Fitting a Minibinder to a Corrinoid Adenosyltransferase

A largely helical protein surface that mixes aromatic, polar and charged side chains poses two linked problems. A binder must cover the nonpolar groups without crowding them, and it must offer partners to the polar groups from which it displaces water. Here that surface belonged to a corrinoid adenosyltransferase from Psychrilyobacter, possibly one domain of the enzyme, and the binder was an 86-residue miniprotein.

Target sequence: MLKINYMIEAKGVIDELNCHLGKAAAMAKIDLPEVVEEVIEIQKNNFLVSYSLNNKTKITSKNISFLENKEKKYKEIVGKFDGFILQGGSLLGAEIHIARAVNRRLFRQVTYCSATGIHVDGVIFDYLNKLSNYLFILSKYINHRLGVEEIKVYGEQ

Starting binder: SSAEEIKEALLKALIEAAQQALAEMDATDDPEDNEKLFQAIRDVLDMFNAVHKGQPLTDEHLKKFRYFFGGSELEAEFEALVAAQQ

Folding the sequences together gives this model.
């Protein structure tokens, strides 16, 4: 009973994540068209995550490499990490921050699935962790491209 | 059986470890801390899977557990349980 509830909840959170990404893709179509296709590709990969929770695992290292390659490209453009920021900036950047927060909640739900005996392949956790890192850098990239300054938080460790 | 009791106790300890790591992960936005906590969760879940399949935990598993949970009451309990398998 509790095991099934965690899986159902995880699938619901994946749907919520994809709703936010769908909104982000729609906004990006106007504000920053260059990121539309990768956001849609991530939505497709997230359907594979949902399928993988109760079927054969469909996430592979290729899905993770896709995120890694984009993250690396954006890091070269936005520069090194120089402190924590308040989640915000442009509307598109803020929507990506929301998606990241939902992805972190998804990671917790999938961990609960695994901790109650539902088998979840390690690559799913690797993908969700990389997605969190990618979405953070994507939000910074979006704000950089749109010329919107992010608010820095001093002393955050 | 004693072996089944040890297995159940190990699984419970590993669940508690995962919950502790998740709570700490929620408490920080530091990317370096998040990556460290992610690795702890992955290691704990790998150990959980091994125990669930009836495999004994090894010295390498204990080393990984100690790396993150060293000095805690959870680590001491886990070490005693792993020792009790042999």
């Amino acid at each position: 009973m509790l095991k099934i509830n965690y899986m159902i909840e995880a699938k619901g959170v994946i749907d919520e994540l994809n709703c936010h990404l769908g909104k982000a893709a729609a906004m990006a179509k106007i504000d920053l068209p260059e990121v539309v296709e990768e956001v849609i590709e991530i939505q497709k990969n997230n359907f594979l995550v949902s399928y993988s929770l109760n079927n054969k695992t469909k996430i592979t290292s290729k899905n993770i490499s896709f995120l890694e390659n984009k993250e690396k490209k954006y890091k070269e453009i936005v520069g090194k990490f120089d402190g924590f920021i308040l989640q915000g900036g442009s509307l598109l950047g803020a929507e990506i921050h929301i998606a990241r927060a939902v992805n972190r909640r998804l990671f917790r739900q999938v961990t609960y699935c695994s901790a109650t005996g539902i088998h979840v392949d390690g690559v799913i956790f690797d993908y969700l962790n990389k997605l969190s890192n990618y979405l953070f850098i994507l939000s910074k990239y979006i704000n950089h491209r749109l010329g919107v300054e992010e608010i820095k938080v001093y002393g955050e460790q | 059986s004693s072996a089944e009791e040890i297995k159940e106790a190990l699984l419970k300890a590993l669940i508690e470890a995962a919950q502790q790591a998740l709570a700490e992960m929620d408490a920080t936005d530091d990317p370096e801390d998040n990556e460290k906590l992610f690795q702890a969760i992955r290691d704990v879940l790998d150990m959980f899977n091994a125990v669930h399949k009836g495999q004994p935990l090894t010295d390498e598993h204990l080393k990984k557990f100690r790396y993150f949970f060293g000095g805690s009451e959870l680590e001491a309990e886990f070490e005693a349980l792993v020792a009790a398998q042999q």

All structures and binding outcomes were computed, and none was measured. Each design was made by changing the reference, meaning the best binder found up to that point. All changes refer to binder positions.

1. The first design combined M25A+F38Y, in helices 1 and 2. The starting binder could not be placed reliably on the target, so its residues had no assignable contacts. In the predictions, the pair appeared to compromise binding. Placement stayed uncertain, and the effects of trimming methionine and adding a ring hydroxyl could not be separated.

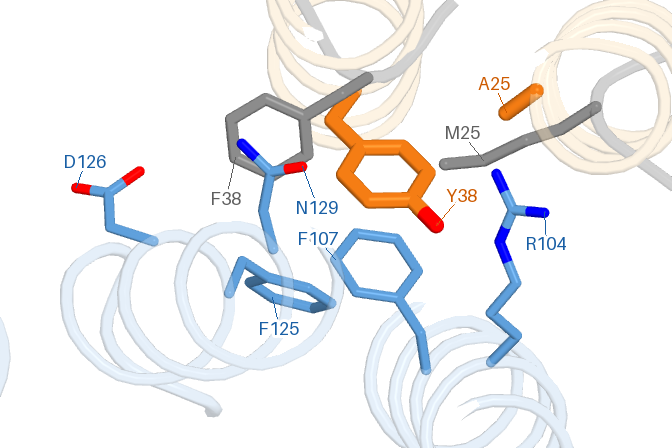
M25A+F38Y near target Arg104, Phe107, Phe125, Asp126 and Asn129, with old side chains gray, new ones orange and target residues blue. Here and below, any dashes link polar atoms that lie close in one sampled model; a bond that most other predictions lack is treated as absent in the text.

2. I15L+D30N moved a side-chain branch in helix 1 and removed a negative charge from a loop. Relative to the reference, predicted complex formation seemed unaffected. Both changes were conservative, and they neither settled the binder's position nor were kept.

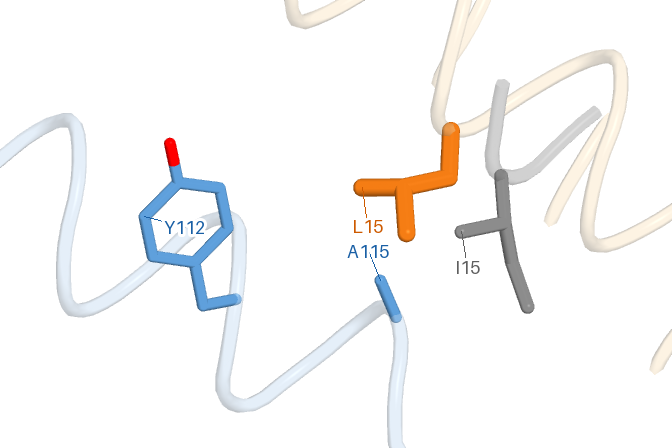
I15L beside target Tyr112 and Ala115.

3. F38K replaced an aromatic ring in helix 2 with a flexible, positively charged chain. For this binder, the change was predicted to hinder binding. Losing a flat ring may have mattered, although there were no dependable contacts to confirm this.

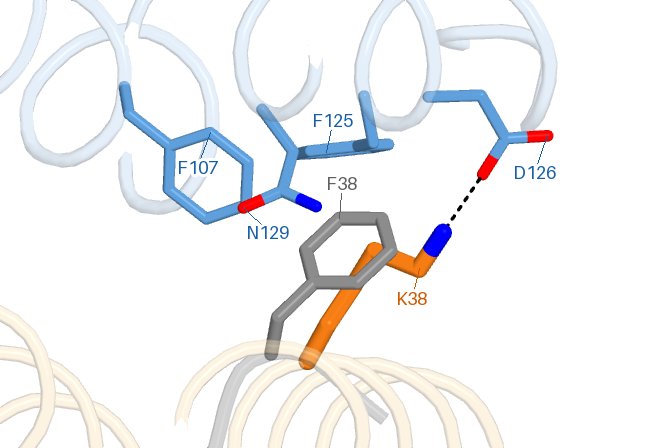
F38K among target Phe107, Phe125, Asp126 and Asn129.

4. E35R+L45F reversed a charge and enlarged a hydrophobic side chain, both in helix 2. The expected result was weaker binding. The complex remained ill defined, so either charge or bulk could have been responsible.

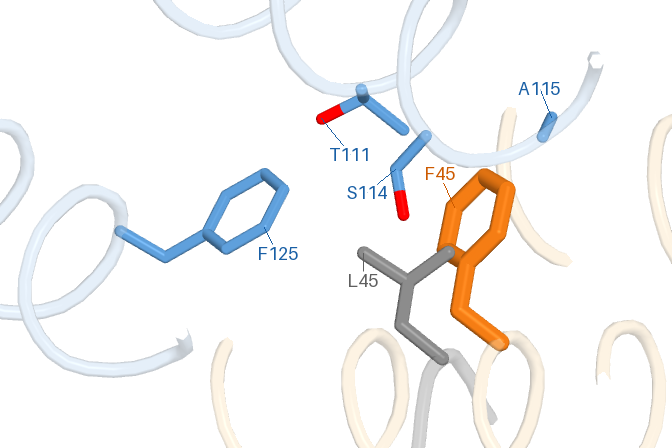
L45F near target Thr111, Ser114, Ala115 and Phe125.

5. L22D+D30M put an acid into helix 1 and exchanged a loop acid for methionine. As modelled, the pair appeared to compromise binding. No clear binding mode emerged, but a carboxylate would be costly if position 22 had to be buried.

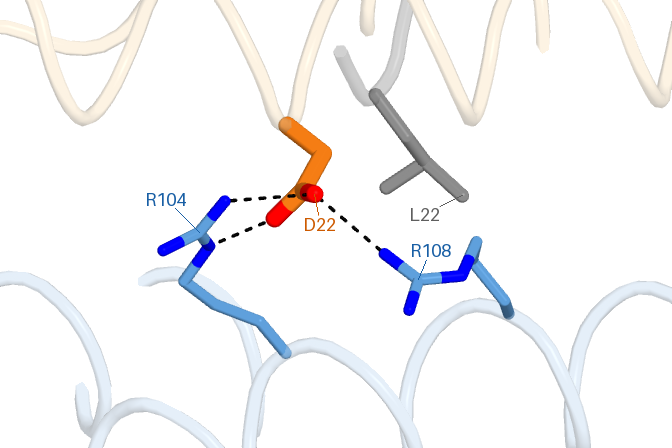
L22D near target Arg104 and Arg108, with the old binder laid onto the new pose.

6. L22E+F38I placed a longer acid at position 22 and a branched aliphatic residue at 38. Compared with the reference, this seemed to disfavor predicted complex formation, again without a trustworthy structure. Both acids at position 22 had now fared poorly, though neither had been tested alone.

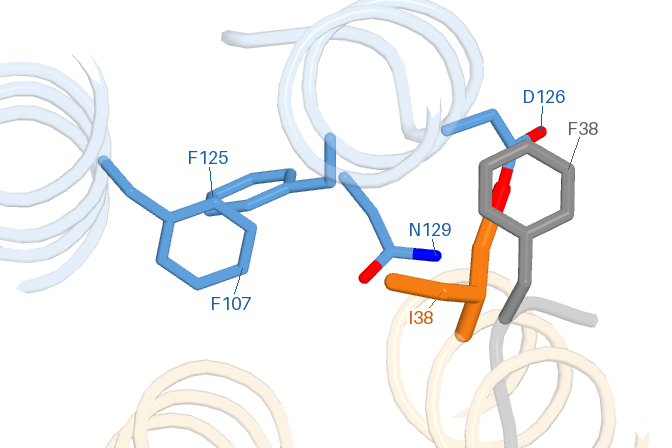
F38I among target Phe107, Phe125, Asp126 and Asn129, with the old binder superimposed on the new pose.

7. N34Y+L45A added an aromatic ring early in helix 2 and shortened a leucine farther along. For this binder, the combination was computed to hinder binding. Its docking was too uncertain to reveal which change carried the cost.

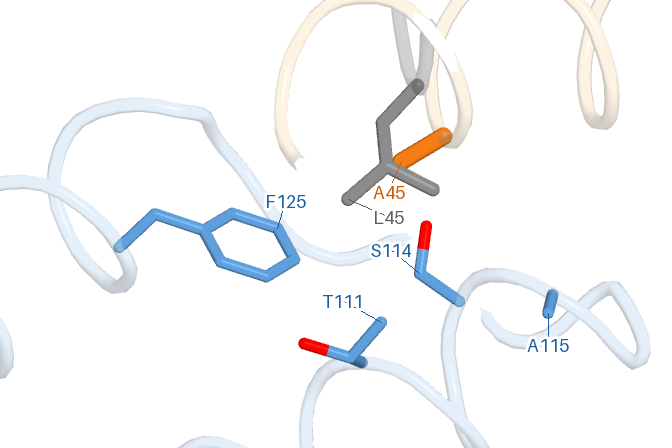
L45A near target Thr111, Ser114, Ala115 and Phe125.

8. I15D exchanged a hydrophobic residue in helix 1 for a short acid. Binding was expected to weaken. Contacts remained unresolved, but aspartate favors helices poorly and resists burial, which might explain why it fared worse than the design containing leucine here.

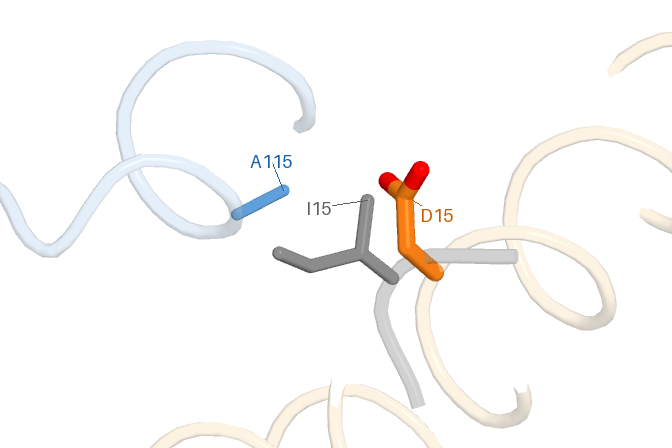
I15D beside target Ala115.

9. E35L replaced a helix 2 carboxylate with a nonpolar group. In the calculation, it appeared to compromise binding, and the starting binder remained the reference. The geometry was still doubtful, though this result and design 4 both suggested a use for the glutamate.

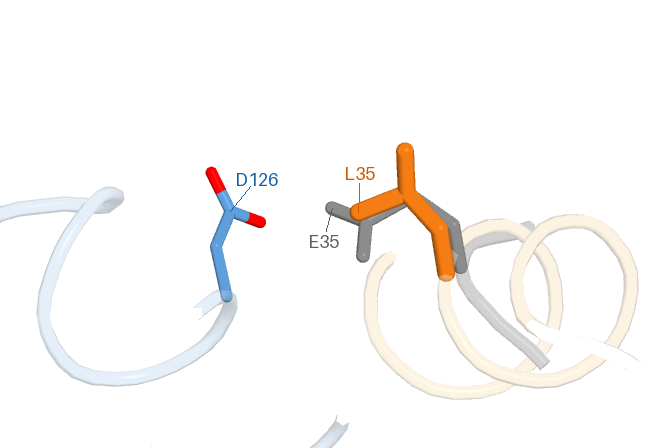
E35L near target Asp126, with the old binder laid onto the new pose.

10. Q19R replaced a neutral amide in helix 1 with a longer, positive side chain. Relative to the reference, it seemed to favor predicted complex formation, and this design became the reference. The binder now had a well-defined position, yet its Arg19 only grazed target Tyr112. So slight a contact did not explain the gain.

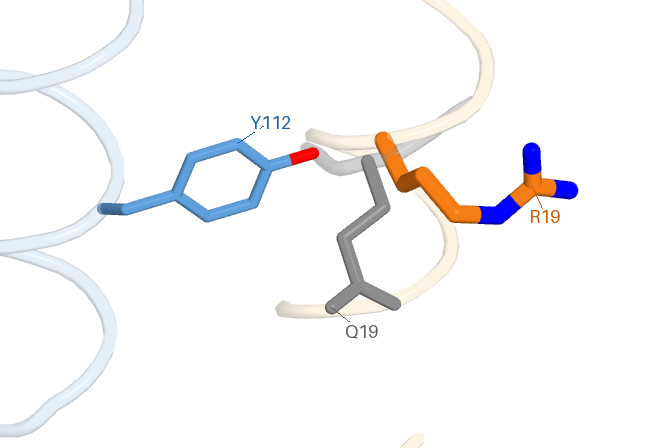
Q19R beside target Tyr112.

11. P31I+E35S altered the start of helix 2, where binder Pro31 rested on target Phe81 and binder Glu35 hydrogen-bonded to target Asn129. The pair was predicted to hinder binding severely, and the defined arrangement was lost. Serine may have been too short to keep the bond, or proline may have shaped the helix entrance.

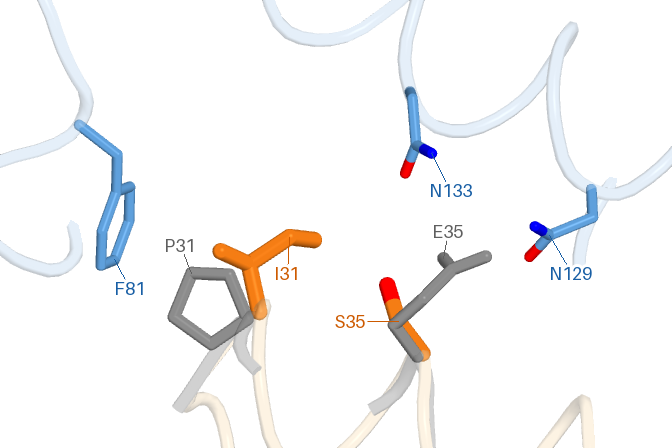
P31I+E35S near target Phe81, Asn129 and Asn133, with the variant laid onto the earlier design's pose.

12. F48Q substituted an amide for a helix 2 ring that lay against target Ala115. The expectation was essentially unchanged binding, and the change was not kept. Binder Gln48 still met that alanine. Binder Ile15 and Arg19 gained packing on target Ala115 and Tyr112, respectively, while binder Arg42 left target Phe125. An aromatic ring therefore seemed dispensable at position 48.

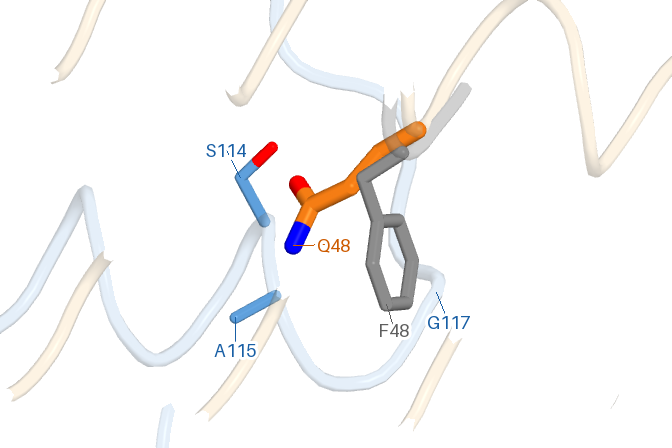
F48Q near target Ser114, Ala115 and Gly117.

13. D46A removed a helix 2 carboxylate that had no persistent target contact. In the predictions, it appeared neutral, and the reference stood. Alanine found no steady partner either, consistent with a position outside the interface.

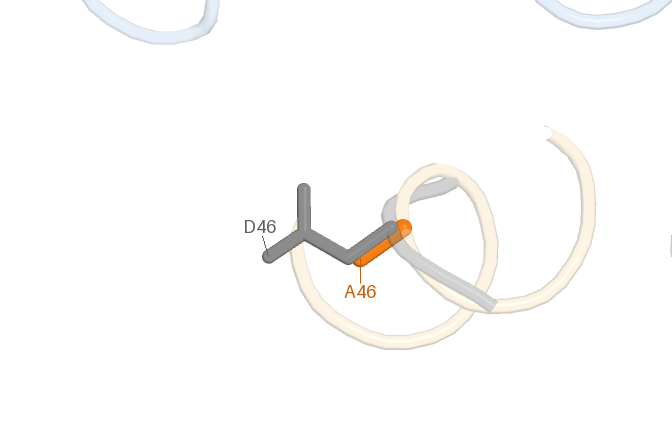
D46A, with no target residue close enough to be drawn.

14. I41V+R42V shortened two neighbors in helix 2. Binder Ile41 touched target Phe107, while binder Arg42 lay against target Gly122 and Phe125 and formed a salt bridge with target Asp126. Against the reference, the pair seemed to disfavor modelled complex formation, and placement became unreliable. Valine could not supply the salt bridge and probably packed less fully, but the two changes were not tested separately.

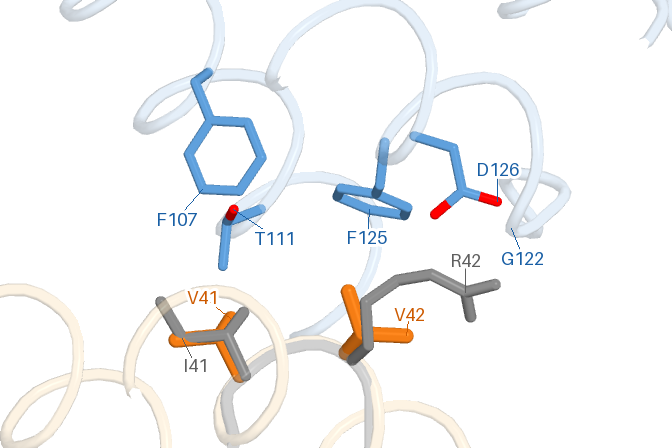
I41V+R42V near target Phe107, Thr111, Gly122, Phe125 and Asp126, with the variant superimposed on the earlier design's pose.

15. I15V+H52Y changed a helix 1 residue that brushed target Ala115 and a helix 2 residue that just reached target Gly117. For this binder, the pair was predicted to help binding, and both changes were carried forward. Binder Val15 remained marginal, whereas binder Tyr52 settled against target Gly117 and hydrogen-bonded to target Lys3. Binder Phe38 and Phe48 also gained contact with target Asp126 and Thr116, respectively. Glycine leaves backbone exposed for a ring to cover, making tyrosine a plausible but unproven contributor.

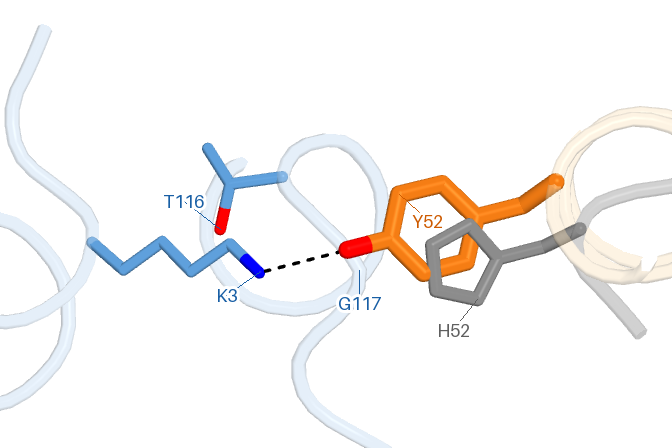
H52Y near target Lys3, Thr116 and Gly117.

16. F38H+K53A altered two helix 2 residues. Binder Phe38 contacted target Phe107, Phe125, Asp126 and Asn129, while binder Lys53 had no lasting partner on the target. Binding was expected to strengthen, and this design became the reference. Binder His38 kept the packing against both phenylalanines and the asparagine, and hydrogen-bonded to target Asp126. Binder Asn34 gained hydrogen bonds to target Asn129 and Asn133. A compact polar ring probably suited this mixed patch, although removing the lysine may also have contributed.

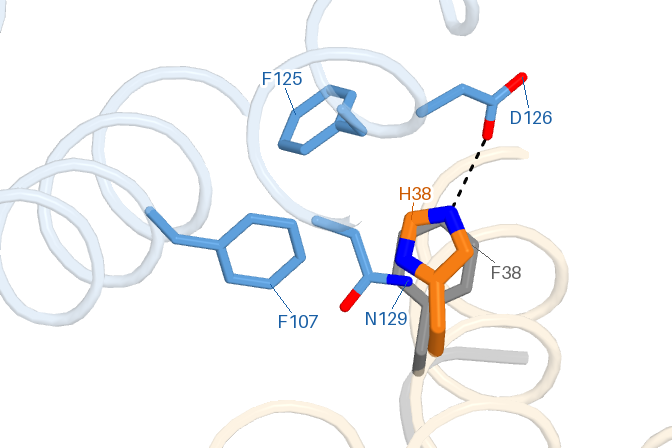
F38H among target Phe107, Phe125, Asp126 and Asn129.

17. L45A trimmed a helix 2 leucine that lay against target Thr111, Ser114 and Phe125. As computed, it appeared to boost binding greatly, and it was kept. Binder Ala45 touched only target Phe125, but binder Glu35 and His38 gained hydrogen bonds to target Asn129, and the histidine added packing against target Asp126. Binder Asp29 lost a salt bridge to target Arg100, binder Pro31 left target Phe81, and binder Asn34 lost its bond to target Asn133. The smaller residue perhaps let the helix seat more favorably. The same change had accompanied a loss in design 7, suggesting that N34Y or the earlier background masked its benefit.

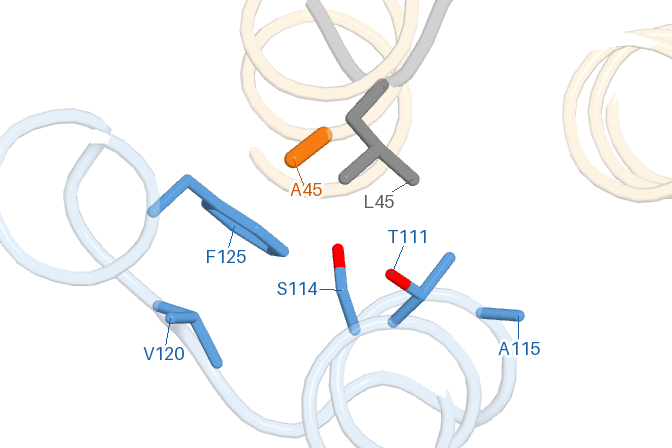
L45A near target Thr111, Ser114, Ala115, Val120 and Phe125.

18. N34Q+H38F lengthened an amide and restored phenylalanine in helix 2. Binder Asn34 now only skimmed target Asn129 and Asn133, while binder His38 lay against target Phe107 and Phe125 and hydrogen-bonded to target Asp126 and Asn129. Relative to the reference, the pair seemed to disfavor predicted complex formation strongly, and it was discarded. No reliable placement remained. Phenylalanine could make neither of histidine's hydrogen bonds, a likely cost, though glutamine may also have interfered.

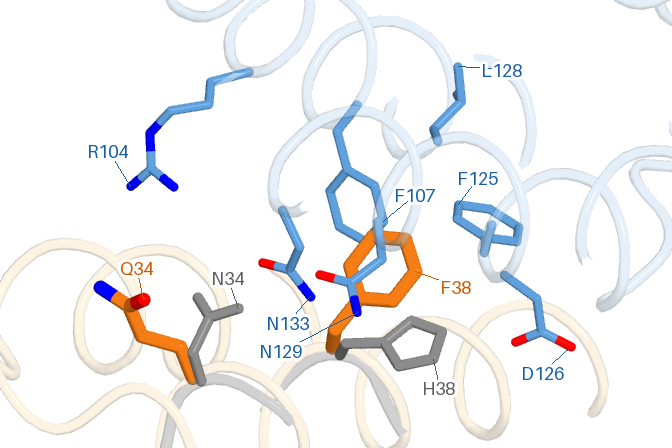
N34Q+H38F near target Phe107, Phe125, Asp126, Asn129 and Asn133, with the variant laid onto the earlier design's pose.

Design 17 was the best overall. It carried I15V+Q19R+F38H+L45A+H52Y+K53A, had a confidently modelled interface, and was predicted to bind far better than the starting binder.

Final binder: SSAEEIKEALLKALVEAARQALAEMDATDDPEDNEKLHQAIRDVADMFNAVYAGQPLTDEHLKKFRYFFGGSELEAEFEALVAAQQ

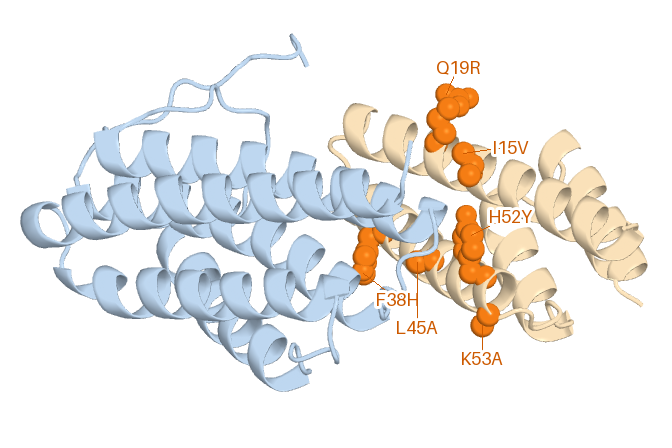
The whole final complex, with the target pale blue, the binder pale orange and side chains that differ from the start as orange spheres.

The predictions favored a binder whose helix 2 covered target Phe107 and Phe125 while satisfying the polar groups beside them. On the binder, this meant hydrophobic Ile41, a hydrogen-bonding ring at His38, positive Arg42 paired with target Asp126, and an acceptor at Glu35 for target Asn129. A small side chain at binder position 45 gave the largest predicted gain from a single change. Farther along, binder Asn49 and Tyr52 hydrogen-bonded to the backbone of target Val120 and Ala115, respectively, while position 48 tolerated either a ring or an amide.

Helix 1 supplied nonpolar Leu22 and Met25 against target Phe107, along with acidic Asp26, which formed salt bridges with target Arg104 and Arg108. These roles rested mainly on the modelled structure, and the preference for binder Arg19 remained unexplained. Single changes argued against aspartate at binder position 15, leucine at 35 and lysine at 38. Paired changes argued less decisively against acids at 22, replacing proline at 31, shortening 41 and 42, or enlarging 45. Overall, the predictions favored close nonpolar packing without excess bulk, bordered by well-matched charges and hydrogen bonds.